# Editing a minibinder against a Desulfosarcina response regulatory domain

A phenylalanine on one of the target's helices is the landmark of this site. It forms a hydrophobic patch with a nearby isoleucine, bordered by a histidine and by loops rich in polar and charged residues. The target is a response regulatory domain-containing protein from Desulfosarcina, and the sequence here may be just one domain of it.

Target: MTKPYHLLIADKNPHIRNFLKREFTASGYIVHLAETGKELLNITYGPTPLDLLIIDPDFPDADESYLTKKLQNRMPQLPVVLHTLNTELDTGFPPLRVAQLIEKDGSSVENLKQAVAKMLAALVP

Starting binder, 94 residues: SRPEIAEEAKERLVEAARALEESPAAAERVQDLMERILEAATVEELRRYADELRRVIAEEIERRGLGPDDRRARRALRYYGYFALFLRIGRAND

This is the structural model for those sequences.
Amino acid sequence: MTKPYHLLIADKNPHIRNFLKREFTASGYIVHLAETGKELLNITYGPTPLDLLIIDPDFPDADESYLTKKLQNRMPQLPVVLHTLNTELDTGFPPLRVAQLIEKDGSSVENLKQAVAKMLAALVP
Amino acid sequence: SRPEIAEEAKERLVEAARALEESPAAAERVQDLMERILEAATVEELRRYADELRRVIAEEIERRGLGPDDRRARRALRYYGYFALFLRIGRAND
């Protein structure tokens, strides 16, 4: 039987978090939220089963390179979709396994849904 | 919640306009648009000014070289995207 996938959505903006949770829950995913970089790392290194991370890495409590290093060292690595304002960033996120970048805009939720489905399908042989 | 989302949307549109303030071809129109955006009382007024700003952004991108005006126009487009996201969130909460 199909088990639902678990998504972690990490974004400092509560309106974006709640909107995405509603949208992805309606699509059949189990959604977890993180509002800070510290909470993101606690969840990803904790016992919660996770299949994919959607993240805006712009957190006031953690820089992007530190987050990238911690996520890259997680075993197993978590597939990552970036949902961000700045697509010109010289970030460390490209080294993460299967990172895909979706620019925030009025239709980005549809692009996120498509990207998430594609990345999760690629994990199943 | 609705007032907070509307204020976020307005603020992002102001940021999009501000990204073009120093573009010589766009500066006068953008300064006028920014004043109107700040004074907008309804979503319909805000959407109208946003449509005009989107046209200014498109014109600047079309005029492009690799210079600073192109970078400003593309930055403005990104802030406009954020404005559009908050409008989408506002509609979903209705």

All structures here are computed, and every verdict on binding is a prediction from a modelled interface, not a measurement.

At the start, the binder mostly uses helix 4. Its Y82, L85, F86 and I89 gather around target I16, while its R88, I89 and A92 lie against target F19. From helix 1, binder E4 and I5 reach target H15. Both chains have an L85, so watch which is meant. Each step edits the baseline, meaning the best binder so far, and is judged against it.

## Step 1: I5E + R88Y

I5E + R88Y is predicted to diminish binding sharply. In the baseline, binder R88 rests against target F19, hydrogen-bonds to the backbone of target G106 and forms a salt bridge with target E110. Tyrosine cannot supply that positive charge, and I5E puts an acid where a hydrophobic side chain meets target H15. The variant has no reliable pose, so these explanations are inferred from the old contacts.

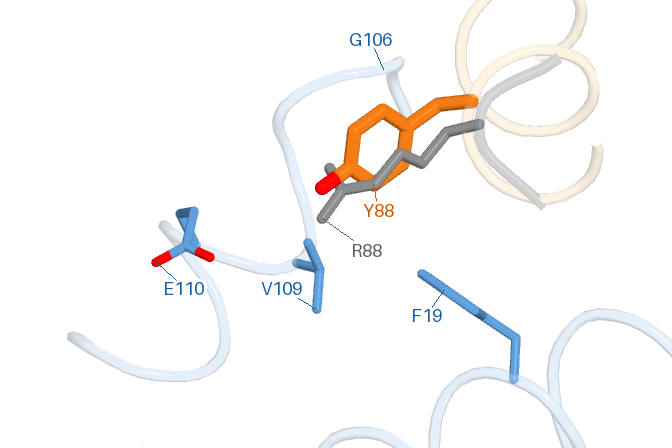
R88Y with target F19, G106, V109 and E110, showing the old side chain in gray, the new one in orange and the target's residues in blue. The close-ups each come from a single predicted structure, whose polar contacts are dashed; the discussion ignores those that don't recur across predictions.

## Step 2: I5Y + I89V

I5Y + I89V scores below the baseline. Binder Y5 still meets target H15. Binder V89 keeps target F19 but trades target I16 for H15. Valine is one carbon smaller and may fill the hydrophobic patch less well, though the tyrosine could also contribute.

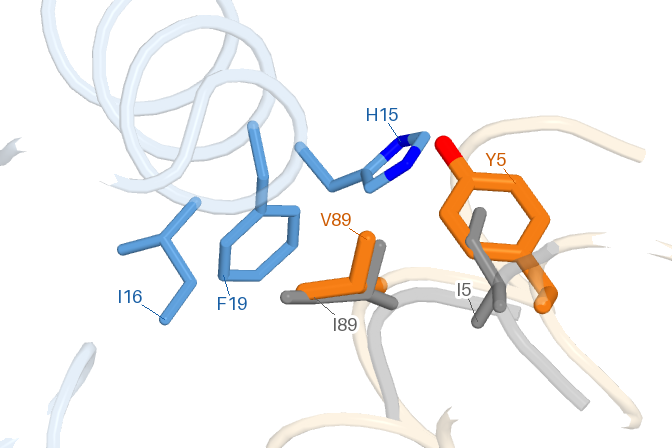
I89V and I5Y with target H15, I16 and F19.

## Step 3: L85K + N93Y

With L85K + N93Y, the modelled interface deteriorates badly. Binder L85 normally sits against target I16, K104 and D105, whereas binder N93 only grazes target R22. No dependable pose emerges. A plausible cause is the cost of burying lysine's charge beside an isoleucine and another lysine.

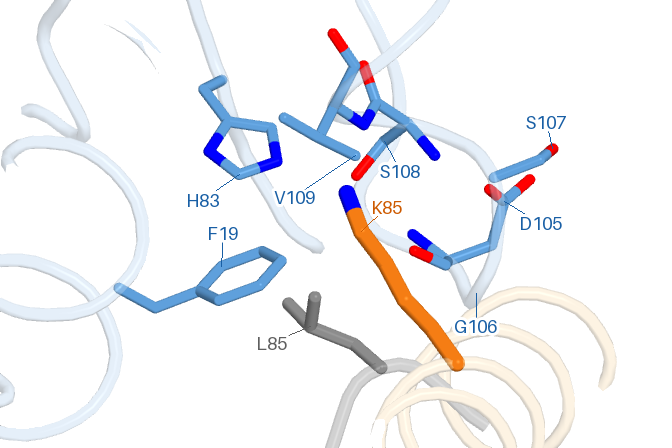
L85K laid onto the baseline's pose, with target F19, H83, D105 and G106 among the residues drawn.

## Step 4: E8L + R88F

The predicted effect of E8L + R88F is strongly negative. Binder E8 has only a marginal contact with target N13 to lose, so suspicion falls on position 88. Phenylalanine could in principle lie against target F19, but it offers neither a hydrogen bond to target G106 nor a charge for E110. The variant cannot be placed with confidence.

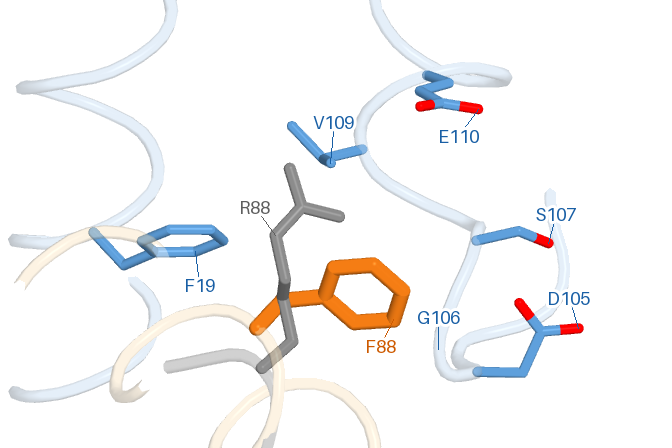
R88F with nearby target residues, including F19, G106 and E110.

## Step 5: E4Q + G81N + R88H

E4Q + G81N + R88H is predicted to diminish binding. Binder H88 stays in contact with target F19 and G106, but the hydrogen bond and salt bridge are gone, and binder Q4 only brushes target H15. Binder N81 gains a hydrogen bond to target E103 and a contact with D105, which apparently do not make up for the losses.

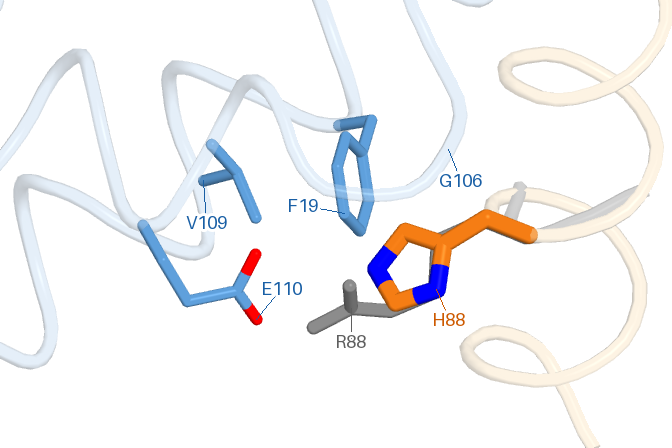
R88H with target F19, G106, V109 and E110.

## Step 6: Y82I + R88M

Y82I + R88M scores far below the baseline. The ring of binder Y82 spans target I16, L85 and K104, a reach that isoleucine probably lacks. Methionine resembles the flexible stem of arginine without its charged tip. With no trustworthy pose, either loss could be responsible.

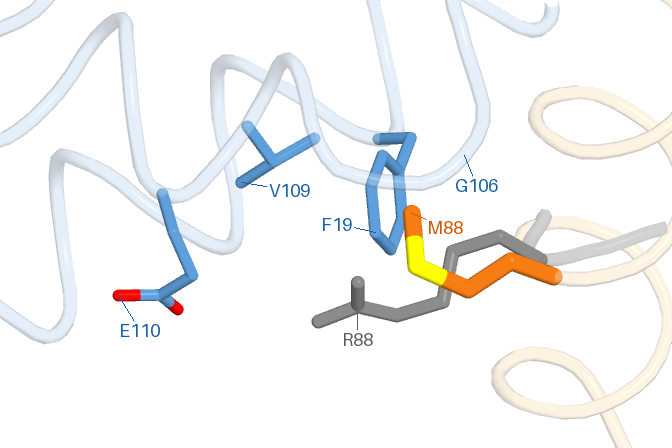
R88M beside target F19, G106, V109 and E110.

## Step 7: S1G + A84L + L85F

S1G + A84L + L85F leaves predicted binding about the same, and the baseline stays. Binder F85 retains the leucine's contacts and adds target F19 and H83, suggesting room for a larger hydrophobic group. Binder positions 1 and 84 remain at the fringes of target H15 and G106, respectively. Extra contacts do not necessarily make a better design.

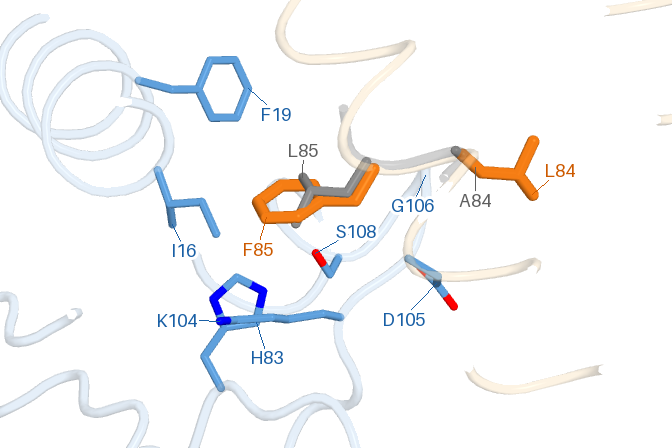
L85F and A84L with target I16, F19, H83, K104, D105, G106 and S108.

## Step 8: I5L + N93T

I5L + N93T scores roughly level with the baseline and is not carried forward. Binder L5 meets target H15 as isoleucine does, and binder T93, like asparagine, only skims target R22. Both swaps preserve the side chain's general character, which fits the flat result.

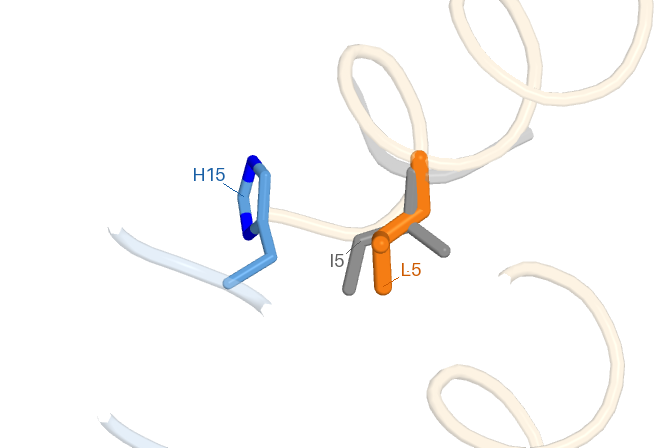
I5L beside target H15.

## Step 9: R78Y + F86W + I89M

The modelled interface deteriorates severely with R78Y + F86W + I89M. In the baseline, binder R78 lies along target L85, N86 and E103, binder F86 covers target N13 and I16, and binder I89 bridges target I16 and F19. Removing a positive charge near an acid while reshaping the hydrophobic centre may be too disruptive, but there is no reliable pose to check.

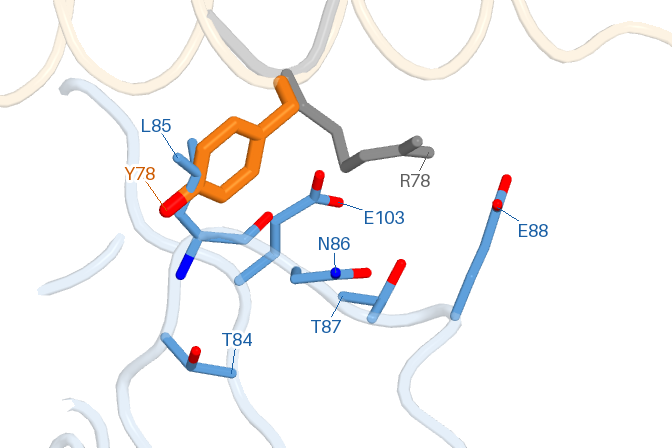
R78Y laid onto the baseline's pose, with target T84, L85, N86, T87, E88 and E103.

## Step 10: E4D + E8M + Y82W

E4D + E8M + Y82W is predicted to diminish binding greatly. Tryptophan may be too bulky for the tyrosine's place among target I16, L85 and K104, and the shorter binder D4 may struggle to reach target H15. The placement is uncertain, so even E8M, near target N13, cannot be cleared.

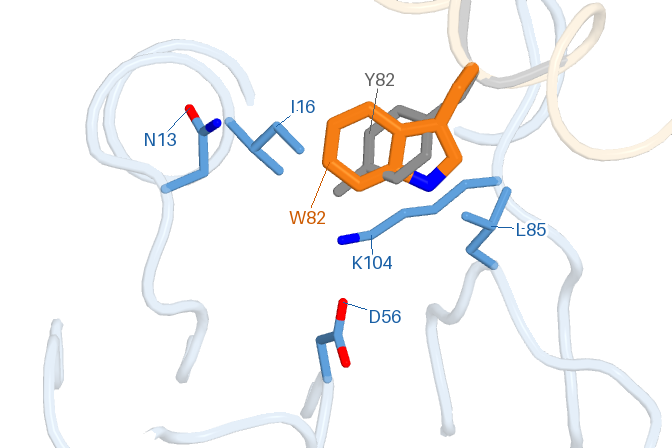
Y82W with target N13, I16, D56, L85 and K104.

## Step 11: G81K + I89F

For G81K + I89F, the predicted effect is negative and large. Binder G81 lightly touches the target loop from K104 to G106, where a lysine could bring crowding and charge repulsion. A rigid ring at binder position 89 might also fit poorly against target I16 and F19. No convincing pose is available to separate these possibilities.

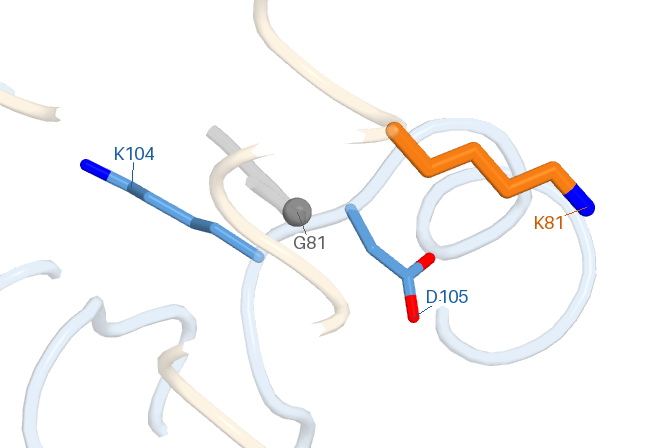
G81K laid onto the baseline's pose, next to target K104 and D105.

## Step 12: Y79A + R88N

Y79A + R88N scores far below the baseline. Alanine removes the ring that binder Y79 sets against target L85. Asparagine is polar, but neutral and much shorter than arginine, so it cannot form the salt bridge to target E110. This reading again rests on the old contacts, since the new pose is unresolved.

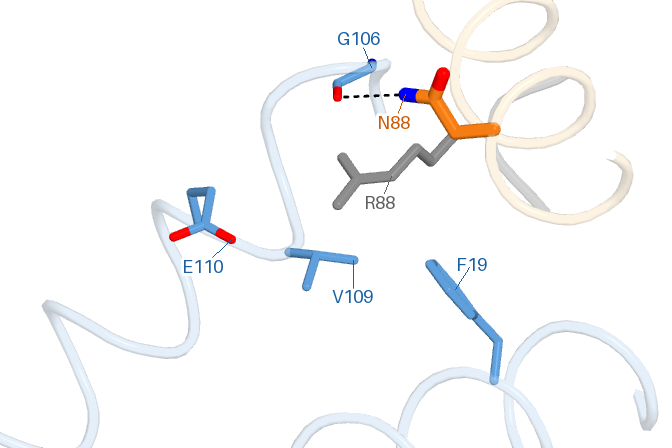
R88N with target F19, G106, V109 and E110.

## Step 13: E35R + A84L

E35R + A84L is predicted to boost binding, and both edits enter the baseline. Binder position 35, on helix 2, has no stable target contact before or after, and binder L84 only grazes target G106, as alanine does. The contacts do not explain the gain. A84L also appears in the neutral step 7, but with different partners, so neither edit is isolated.

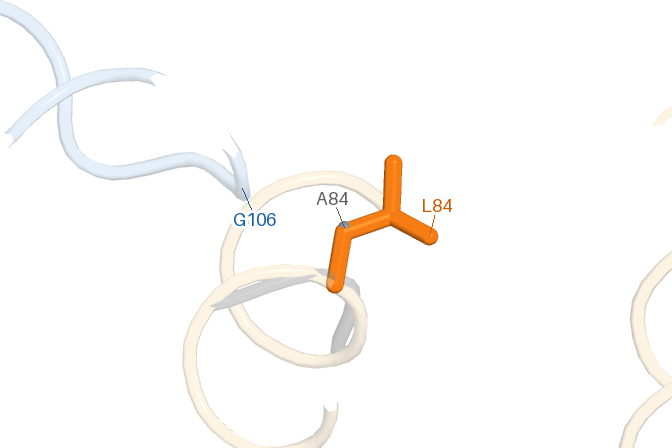
A84L beside target G106.

## Step 14: P3E + R91E

With P3E + R91E the modelled interface improves, and this becomes the baseline. Neither binder position engages the target consistently in either design. The pair makes the binder more negative and removes a proline early in helix 1, so an indirect effect on electrostatics or helix shape is conceivable, though unproven.

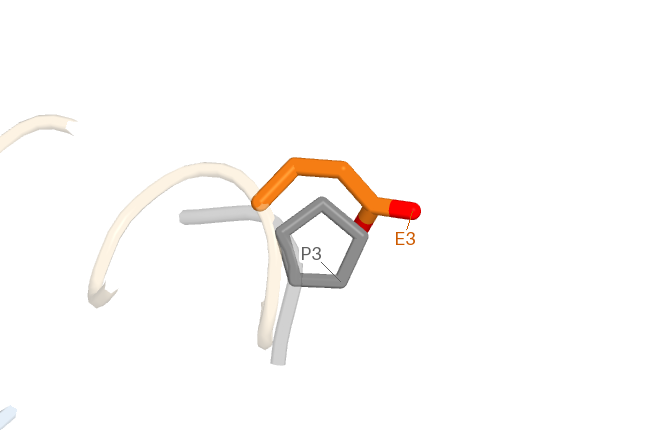
P3E, with no target residue close enough to be drawn.

## Step 15: V30F + G90A

The predicted effect of V30F + G90A is negative, so the pair is dropped. Neither position makes a lasting target contact, yet binder Y82 loses its contact with target I16. Added bulk within the binder may shift how helix 4 presents its side chains.

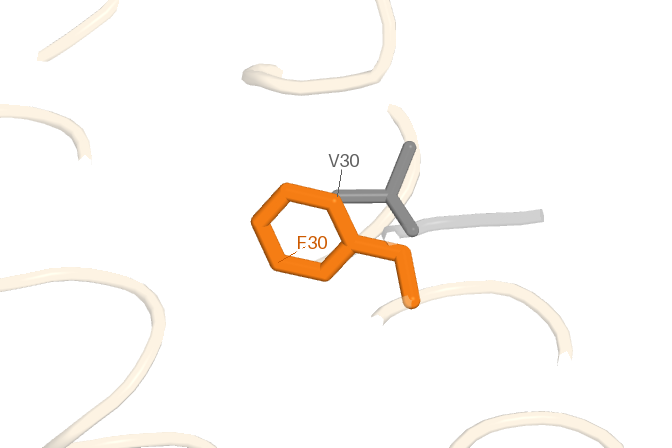
V30F, with no target residue within drawing range.

## Step 16: Y82M + L85K

Y82M + L85K makes the modelled interface deteriorate drastically. Both original binder residues contact target I16 and K104, and the variant has no credible pose. As in step 3, burying a lysine at binder position 85 is a likely problem, here perhaps compounded by losing the ring at 82.

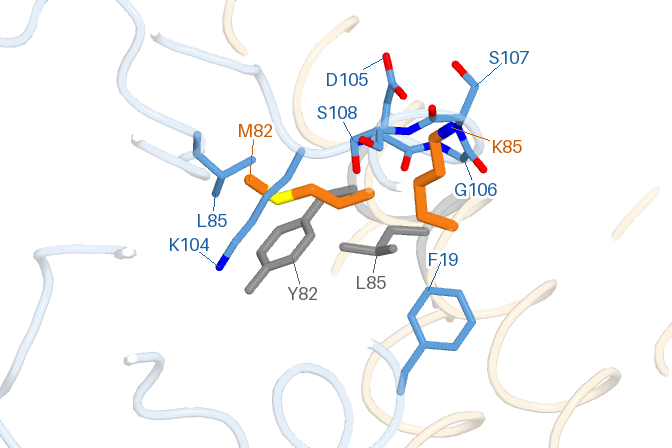
L85K and Y82M laid onto the baseline's pose, with target F19, L85 and K104 through S108.

## Step 17: K10W + R36I + G90A

K10W + R36I + G90A scores above the baseline and replaces it. None of these positions holds a steady target contact, but the interface changes elsewhere. Binder E4 and I5 let go of target H15, which now contacts binder L38 and hydrogen-bonds with binder E39. Binder Q31 also reaches target L85.

Helix 2 thus takes over from helix 1, possibly because the edits alter how the binder's helices fit together. G90A appears in both this gain and the loss in step 15, so its own effect is unknown.

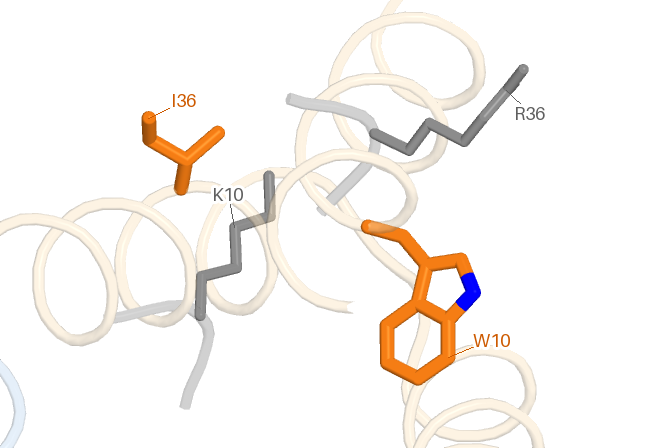
K10W and R36I, with the old binder laid onto the new pose and no target residue near enough to be drawn.

## The resulting design

The best design is the one from step 17, carrying P3E + K10W + E35R + R36I + A84L + G90A + R91E. It scores far above the start, and its interface is confidently predicted.

Final binder: SREEIAEEAWERLVEAARALEESPAAAERVQDLMRIILEAATVEELRRYADELRRVIAEEIERRGLGPDDRRARRALRYYGYFLLFLRIAEAND

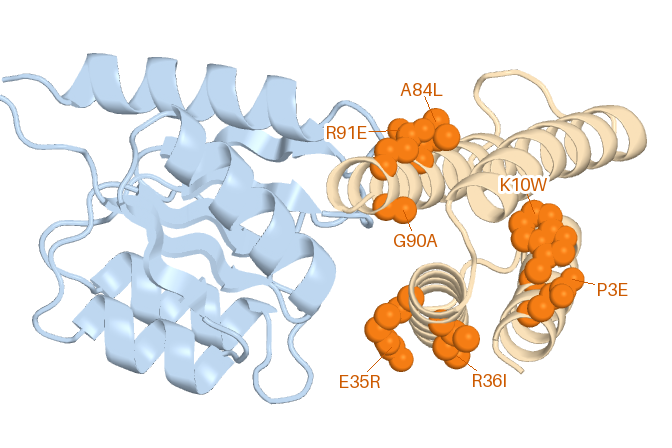
The whole final complex, with the target in pale blue, the binder in pale orange and side chains that differ from the start as orange spheres.

## What this target wants from a binder

The predictions favor a hydrophobic helix face over target I16 and F19. On the binder, that means tyrosine at 82, leucine (or perhaps phenylalanine) at 85, phenylalanine at 86, isoleucine at 89 and alanine at 92, with Y79 covering target L85. They also favor arginine at binder position 88, whose long side chain can meet target F19 while bonding to G106 and E110. Every variant lacking it scores lower, although each carries other edits too.

Around that centre, the final model has polar partners. Binder Q31, E39, R78 and N93 hydrogen-bond to target D58, H15, T87 and R22, respectively, and binder R71 forms a salt bridge with target E88. Binder G81 makes a backbone hydrogen bond with target G106.

The predictions argue against replacing binder R88, putting lysine at 81 or 85, or reshaping the side chains at 82 and 89, with the caution that all these edits come in combinations. They favor keeping the central contacts intact and varying positions with little or no direct target contact, then checking how the binder's helices sit.